Nanobody substitutions against a Listeria XRE family regulator

The target was an XRE family transcriptional regulator from Listeria.

Target sequence: MYVDINGLKKKISEKNKSINNVADYLGIDRSTFYRKLQNGGLTFTIREVHKIVDGIPLSKKEATEIFLCKKSLKCDKQKLVKN

Starting nanobody, numbered sequentially along the chain: DVQLVESGGGLVQPGGSLRLSCAYSGSGFSSYAFDWYRQAPGKERELVAGIDWRRRTGADSTNYADSVKGRFTISRDSAKNTVYLQMNSLKPEDTAVYYCNAMEFDGLDVTQYWGQGTQVTVSS

This is the structural model for those sequences.
Amino acid sequence: MYVDINGLKKKISEKNKSINNVADYLGIDRSTFYRKLQNGGLTFTIREVHKIVDGIPLSKKEATEIFLCKKSLKCDKQKLVKN
Amino acid sequence: DVQLVESGGGLVQPGGSLRLSCAYSGSGFSSYAFDWYRQAPGKERELVAGIDWRRRTGADSTNYADSVKGRFTISRDSAKNTVYLQMNSLKPEDTAVYYCNAMEFDGLDVTQYWGQGTQVTVSS
């Protein structure tokens, strides 16, 4: 299972939010949030995922597609492009 | 244009101290986040320490790799547009090229700037 980082960024952008906004909402440094995105999102805590789902917001379907991305989806390709 | 110039590296004995400087040129120094990374030969680059400004508190927040906690201190001086890494109780394992990294945040975009690096060698 992987995190669809590009899908997450797309949803954040669609809601007119920034790295600053989301980091503030999560209670973490914006550089920390950025590093979690750069490292494939696997260091997000369950509490952070819950806050993201509630705060953006994401639908249940969107949250599943983003945070429980199967390797048969293009999330492996998106991870490779990230670095 | 943003430029970063590291200095203060050198050869030091185990247990010694060095202070690295990262001179920033450009506007907006206070709004940037800064990291120190290091890379030893044959190893991947690793985060050493970071300093970031938190909008919610109006103050700097710092973080450290476990391997340097209690020995290294990151700080910055906005009047001099400079970020520092104070390195105490140096060990041979700290030998690496140290790089300064600046992060400019604009919406979802993050632009990173890197210095050329400064060599730190810890050897008896």

All structures and binding outcomes here came from computed predictions of the interface, not from measurement.

The first mutant had tyrosine in place of Trp53, histidine in place of Arg54 and glutamate in place of Leu108. Predicted affinity fell sharply against the starting design, which remained the reference, and no reliable pose emerged. Trp53 had only grazed the target, but Arg54 had formed a salt bridge with target Asp29, and Leu108 had rested on target Ile12, Ser13 and Ser18. A mostly neutral histidine and a charge beside Ile12 were both plausible liabilities.

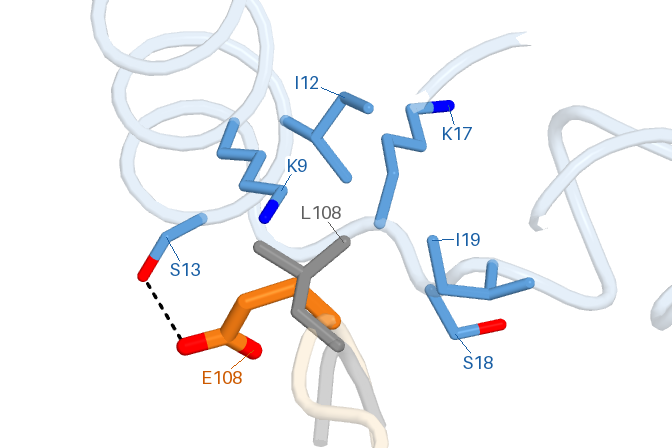
Glutamate in place of Leu108 near target Ile12, Ser13 and Ser18, with the old side chain gray, the new one orange and target residues blue. Throughout, dashed lines are the polar contacts of just the one model drawn; some don't hold up in repeat predictions, and the text doesn't count them.

Glutamate in place of Asp35, with leucine in place of Phe105, caused a large decrease in predicted affinity and left the pose uncertain. Asp35 had paired with target Arg35, while Phe105 had covered target Ile19, Arg30 and Ser31. Both substitutions kept the general chemistry, so reach or shape may have mattered.

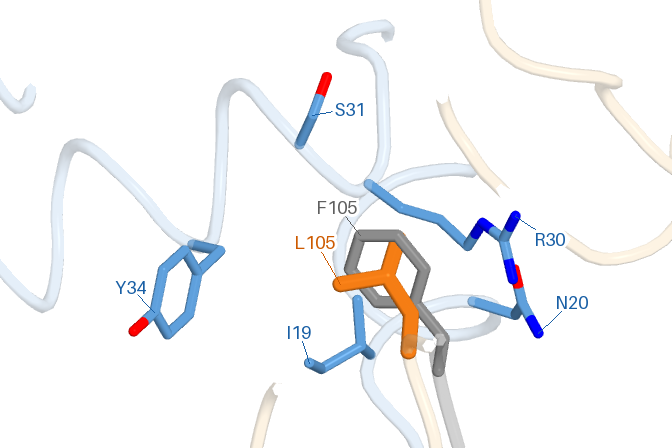
Leucine in place of Phe105 near target Ile19, Arg30 and Ser31.

With aspartate in place of Phe105 and phenylalanine in place of Val110, predicted affinity again dropped steeply. No dependable complex was modelled. Aspartate offered little to cover target Ile19, and a ring may have been too bulky where valine had met target Tyr34.

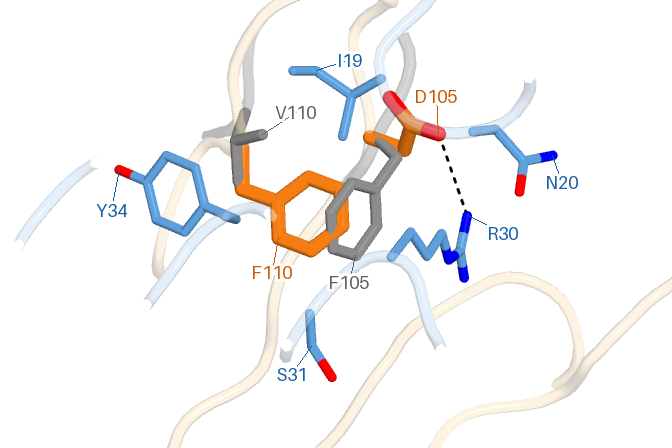
Aspartate in place of Phe105 and phenylalanine in place of Val110, near target Ile19, Arg30 and Tyr34.

Lysine in place of Arg54, isoleucine in place of Met103 and tyrosine in place of Phe105 together decreased predicted affinity. Tyr105 still lay against target Ile19 and Arg30 and hydrogen-bonded to the target's Ser31 backbone. However, Lys54 kept none of arginine's contacts with target Gly27, Ile28 and Asp29, and Ile103 lost methionine's hold on target Ser31 and Tyr34. Those losses probably outweighed the new bond.

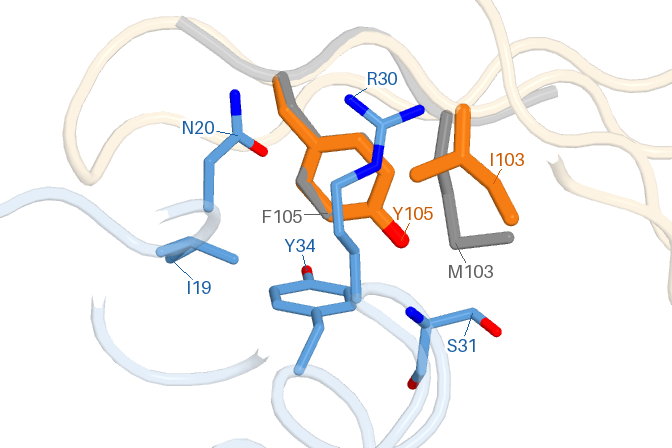
Tyrosine in place of Phe105 and isoleucine in place of Met103, near target Ile19, Ser31 and Tyr34.

The next mutant carried glutamate in place of Asp52, glutamine in place of Glu104 and glutamate in place of Gln112. Predicted affinity increased, and it became the reference. Glu52 preserved the salt bridge to target Arg30 and the bonds to target Ser31, and added a hydrogen bond to the Arg30 backbone, despite the like charge of nearby target Asp29. Glu112 met target Tyr34 as glutamine had, and position 104 made no lasting contact. No single substitution could be credited.

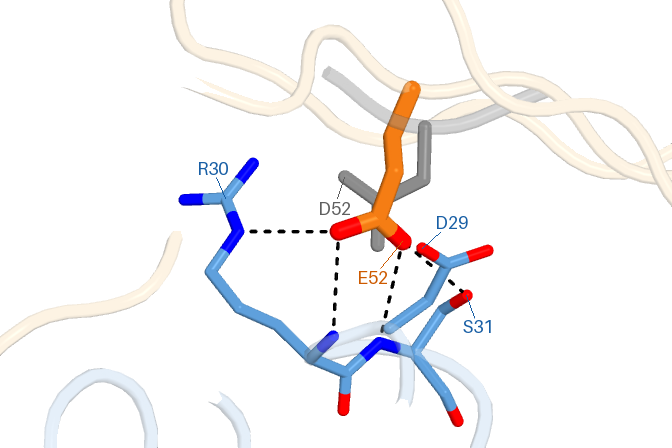
Glutamate in place of Asp52 beside target Asp29, Arg30 and Ser31.

Glycine in place of the binder's Ser31, isoleucine in place of Tyr32 and proline in place of Phe105 lowered predicted affinity greatly, leaving no trustworthy pose. The serine had bonded to target Arg30 through its backbone, which glycine could also supply, and Tyr32 had hardly touched it. Proline, which removed the ring and constrained CDR3, was the likelier cause.

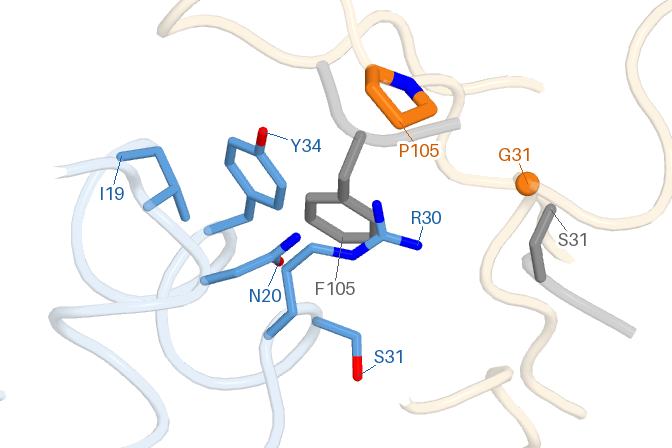
Proline in place of Phe105 and glycine in place of binder Ser31, near target Ile19 and Arg30.

For glutamine in place of Asp35, phenylalanine in place of Met103 and tyrosine in place of Phe105, the decrease in predicted affinity was also large. The binder could not be placed reliably. Glutamine removed the charge facing target Arg35, and two enlarged side chains may have crowded target Ser31 and Tyr34.

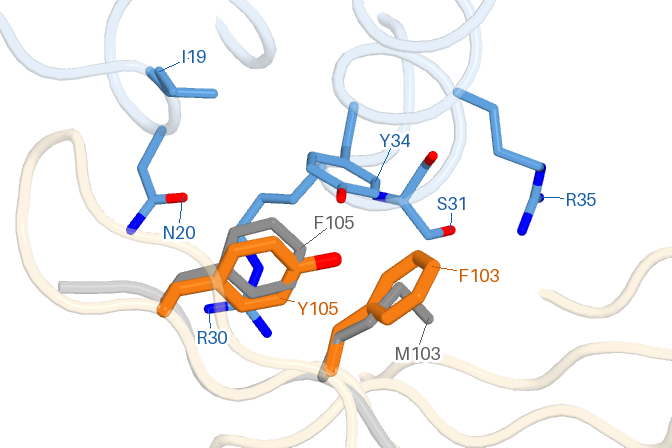
Tyrosine in place of Phe105 and phenylalanine in place of Met103, near target Ser31 and Tyr34.

Serine in place of Glu52 and leucine in place of Met103 sharply decreased predicted affinity. Leu103 kept methionine's packing partners, but Ser52 offered only a hydrogen bond to target Arg30, giving up the salt bridge and the bonds to target Ser31. Phe105 also slipped off that serine. The missing carboxylate seemed the main cost, which a new bond from Glu112 to target Gln38 did not offset.

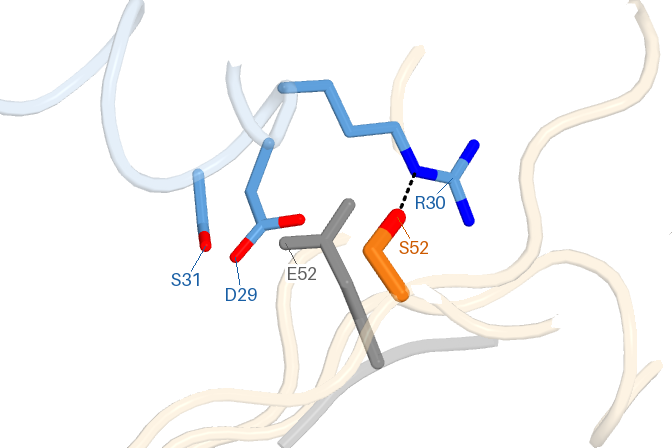
Serine in place of Glu52 beside target Arg30 and Ser31.

Threonine in place of Tyr32, with aspartate in place of Glu52, left predicted affinity essentially unchanged, and the reference stood. Asp52 reproduced glutamate's contacts, Thr32 only brushed target Arg30, and Glu112 again reached target Gln38. This suggested that the acid at 52 mattered more than its length.

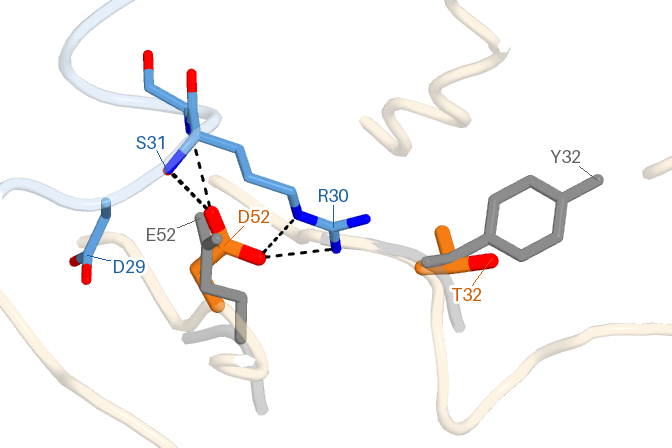
Aspartate in place of Glu52 and threonine in place of Tyr32, near target Arg30 and Ser31.

With serine in place of Asp35 and tyrosine in place of Trp53, predicted affinity rose, and both were carried forward in a new reference. Ser35 exchanged the salt bridge to target Arg35 for a hydrogen bond, and framework Tyr37 gained another to the same arginine. Arg54 regained its bond to the backbone of target Gly27, Glu112 lost its bond to target Tyr34, and Tyr53 made no stable contact. Neutral hydroxyls apparently served Arg35 well, although the two substitutions were not separated.

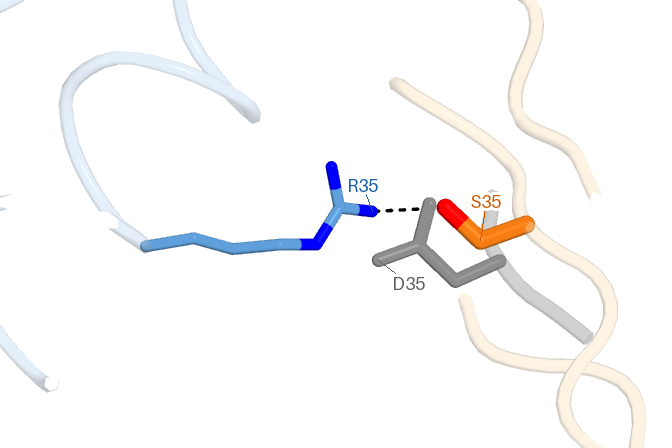
Serine in place of Asp35 beside target Arg35.

Aspartate in place of Glu52, arginine in place of Met103 and glutamine in place of Glu112 produced a steep decrease in predicted affinity. Asp52 kept its network, but Arg103 touched only target Tyr34, and Gln112 nearly left that ring and lost the bond to target Gln38. Both hydroxyl bonds to target Arg35 disappeared. Since Asp52 and Gln112 had been tolerated earlier, the positive charge at 103, on a helix bearing two arginines, was the stronger suspect.

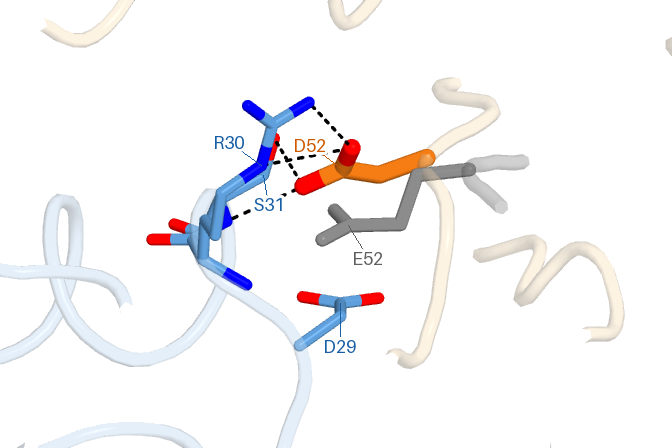
Aspartate in place of Glu52 beside target Asp29, Arg30 and Ser31.

Given aspartate in place of Ala33 and valine in place of Gly107, the binder lost much of its predicted affinity and had no convincing pose. Ala33 had sat at the edge of target Arg30 and Ser31, perhaps with little room for an acid. Gly107 had formed a backbone-to-backbone hydrogen bond with target Ile19, a close approach that a branched side chain could obstruct.

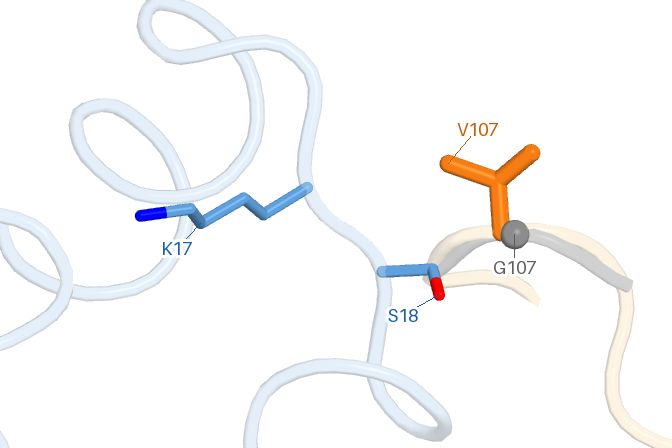
Valine in place of Gly107 near target Lys17 and Ser18.

Methionine in place of Glu52 and isoleucine in place of Gly107 brought a large decrease in predicted affinity, again without a settled pose. Methionine could not replace the carboxylate's bonds to target Arg30 and Ser31, and isoleucine may have hindered the backbone pairing with target Ile19.

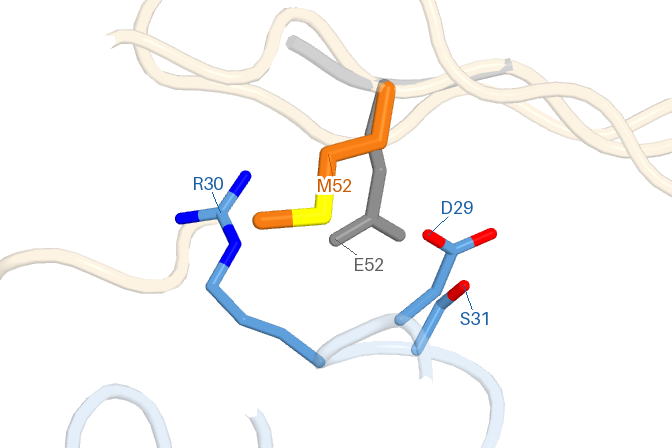
Methionine in place of Glu52, laid onto the earlier design's pose, near target Arg30 and Ser31.

Lysine in place of Arg54 and isoleucine in place of Val110 cut predicted affinity substantially. Ile110 kept target Tyr34 and also reached target Ile19. Lys54 retained the salt bridge to target Asp29 but lost the Gly27 backbone bond and the Ile28 packing. Arginine's broad guanidinium group thus seemed to supply more than charge.

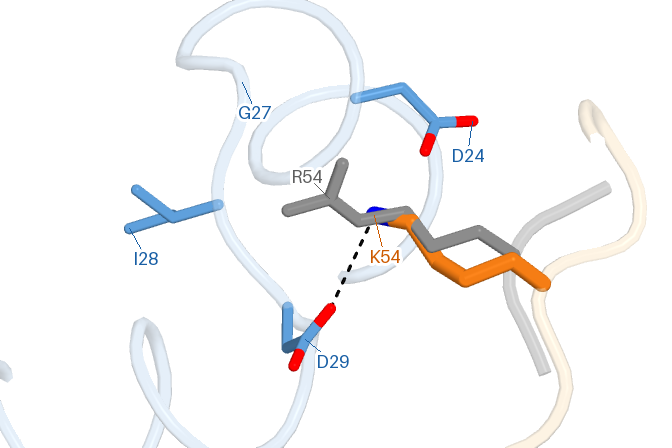
Lysine in place of Arg54 near target Gly27, Ile28 and Asp29.

When leucine was put in place of Phe105 and serine in place of Asp109, predicted affinity decreased greatly and the pose became uncertain. Asp109 had no persistent target contact, so the lost ring over target Ile19 and Arg30 was the more direct explanation, though an effect on loop shape remained possible.

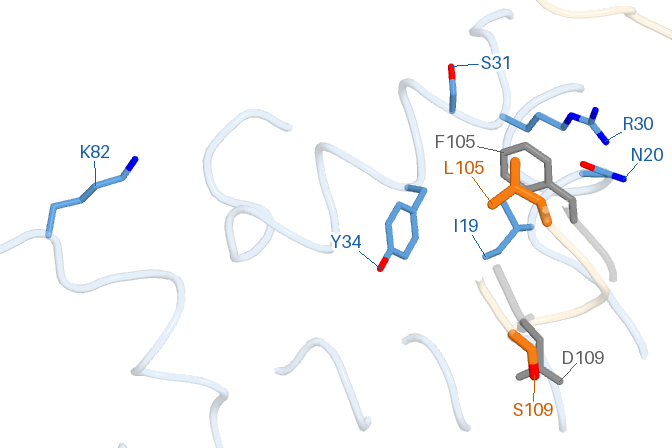
Leucine in place of Phe105 and serine in place of Asp109, with target Ile19, Arg30 and Ser31.

Asparagine in place of Glu52, with tyrosine in place of Val110, sent predicted affinity far below the reference. No reliable pose was found. An amide could hydrogen-bond but could not form the salt bridge to target Arg30, and tyrosine, like phenylalanine earlier, may have crowded target Tyr34.

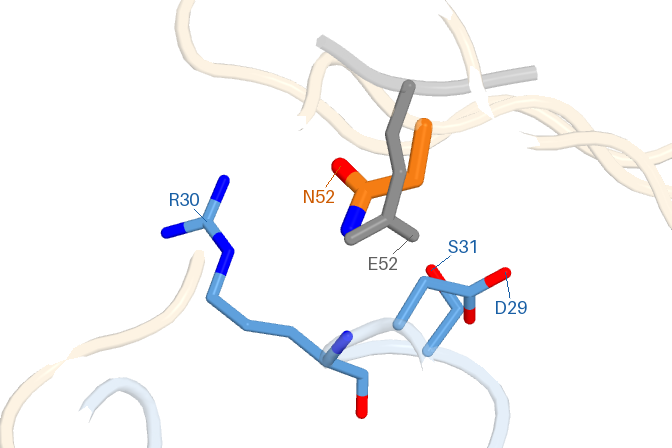
Asparagine in place of Glu52 beside target Arg30 and Ser31.

Another mutant combined glycine in place of Ser35, proline in place of Glu52 and asparagine in place of Gly107. Its predicted affinity fell heavily, and its placement was unresolved. It removed the side chains that had bonded to target Arg35 and Arg30 and added bulk near target Ile19, any of which might have sufficed.

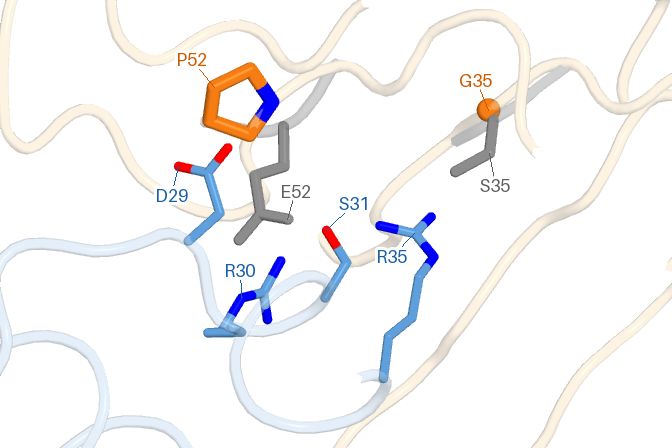
Proline in place of Glu52 and glycine in place of Ser35, laid onto the earlier design's pose, near target Arg30 and Arg35.

Glycine in place of Ser35 and isoleucine in place of Phe105 also decreased predicted affinity by a wide margin. Ile105 touched the same target residues as phenylalanine, though presumably over less surface, while Gly35 lost the bond to target Arg35. Arg54 also came away from target Ile28, and Leu108 from target Ser18, suggesting a looser fit overall.

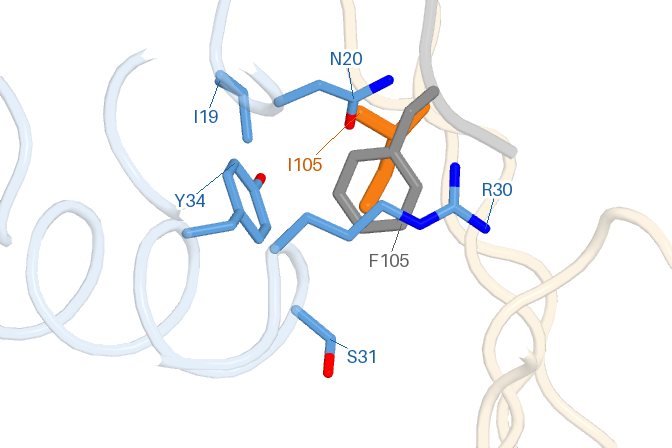
Isoleucine in place of Phe105 near target Ile19, Arg30 and Ser31.

Arginine in place of Tyr32, isoleucine in place of Thr57 and valine in place of Leu108 increased predicted affinity, making this mutant the reference. Val108 still packed against target Ile12 and Ser13 but no longer reached Ser18. Arg32 scarcely met target Arg30, and Ile57 made no sustained contact. These contacts did not explain the gain.

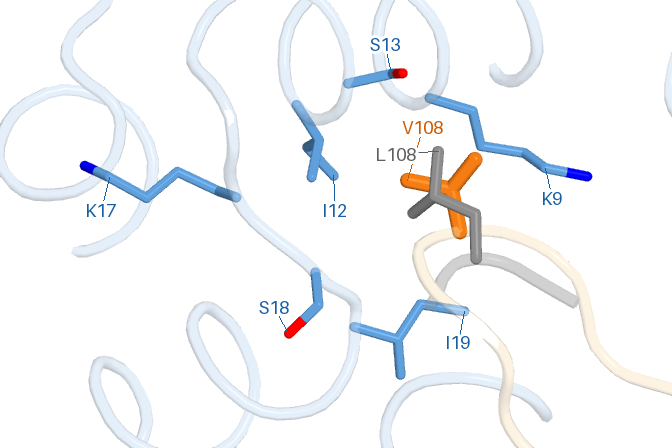
Valine in place of Leu108 near target Ile12, Ser13 and Ser18.

That mutant was the best overall, with a confidently modelled interface and far higher predicted affinity than the start. It carried Arg32, Ser35, Glu52, Tyr53, Ile57, Gln104, Val108 and Glu112.

Final sequence: DVQLVESGGGLVQPGGSLRLSCAYSGSGFSSRAFSWYRQAPGKERELVAGIEYRRRIGADSTNYADSVKGRFTISRDSAKNTVYLQMNSLKPEDTAVYYCNAMQFDGVDVTEYWGQGTQVTVSS

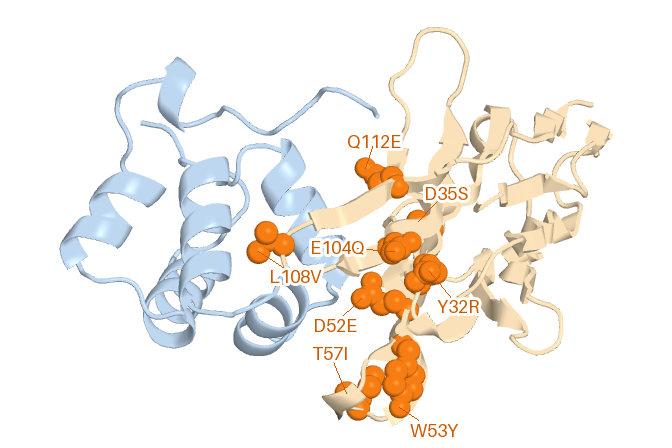
The final complex, with the target pale blue, the binder pale orange and side chains that differ from the start as orange spheres.

The predictions favored an acid at binder position 52 for target Arg30 and Ser31, arginine at 54 for target Gly27 to Asp29, and the hydroxyls of Ser35 and Tyr37 for target Arg35. In CDR3, they favored phenylalanine at 105 over target Ile19 and Arg30, glycine at 107 for the backbone pairing, and a modest aliphatic residue at 108 against target Ile12. Met103, Val110 and Glu112 together held target Tyr34, with Glu112 also bonding to Gln38.

They argued against neutralizing 52, using lysine at 54, replacing Phe105, adding a side chain at 107, or putting a charge at 103 or 108 or a ring at 110. Because every mutant combined substitutions, these preferences remained inferences, firmest at 52, 105 and 107, where several different replacements accompanied losses in predicted affinity.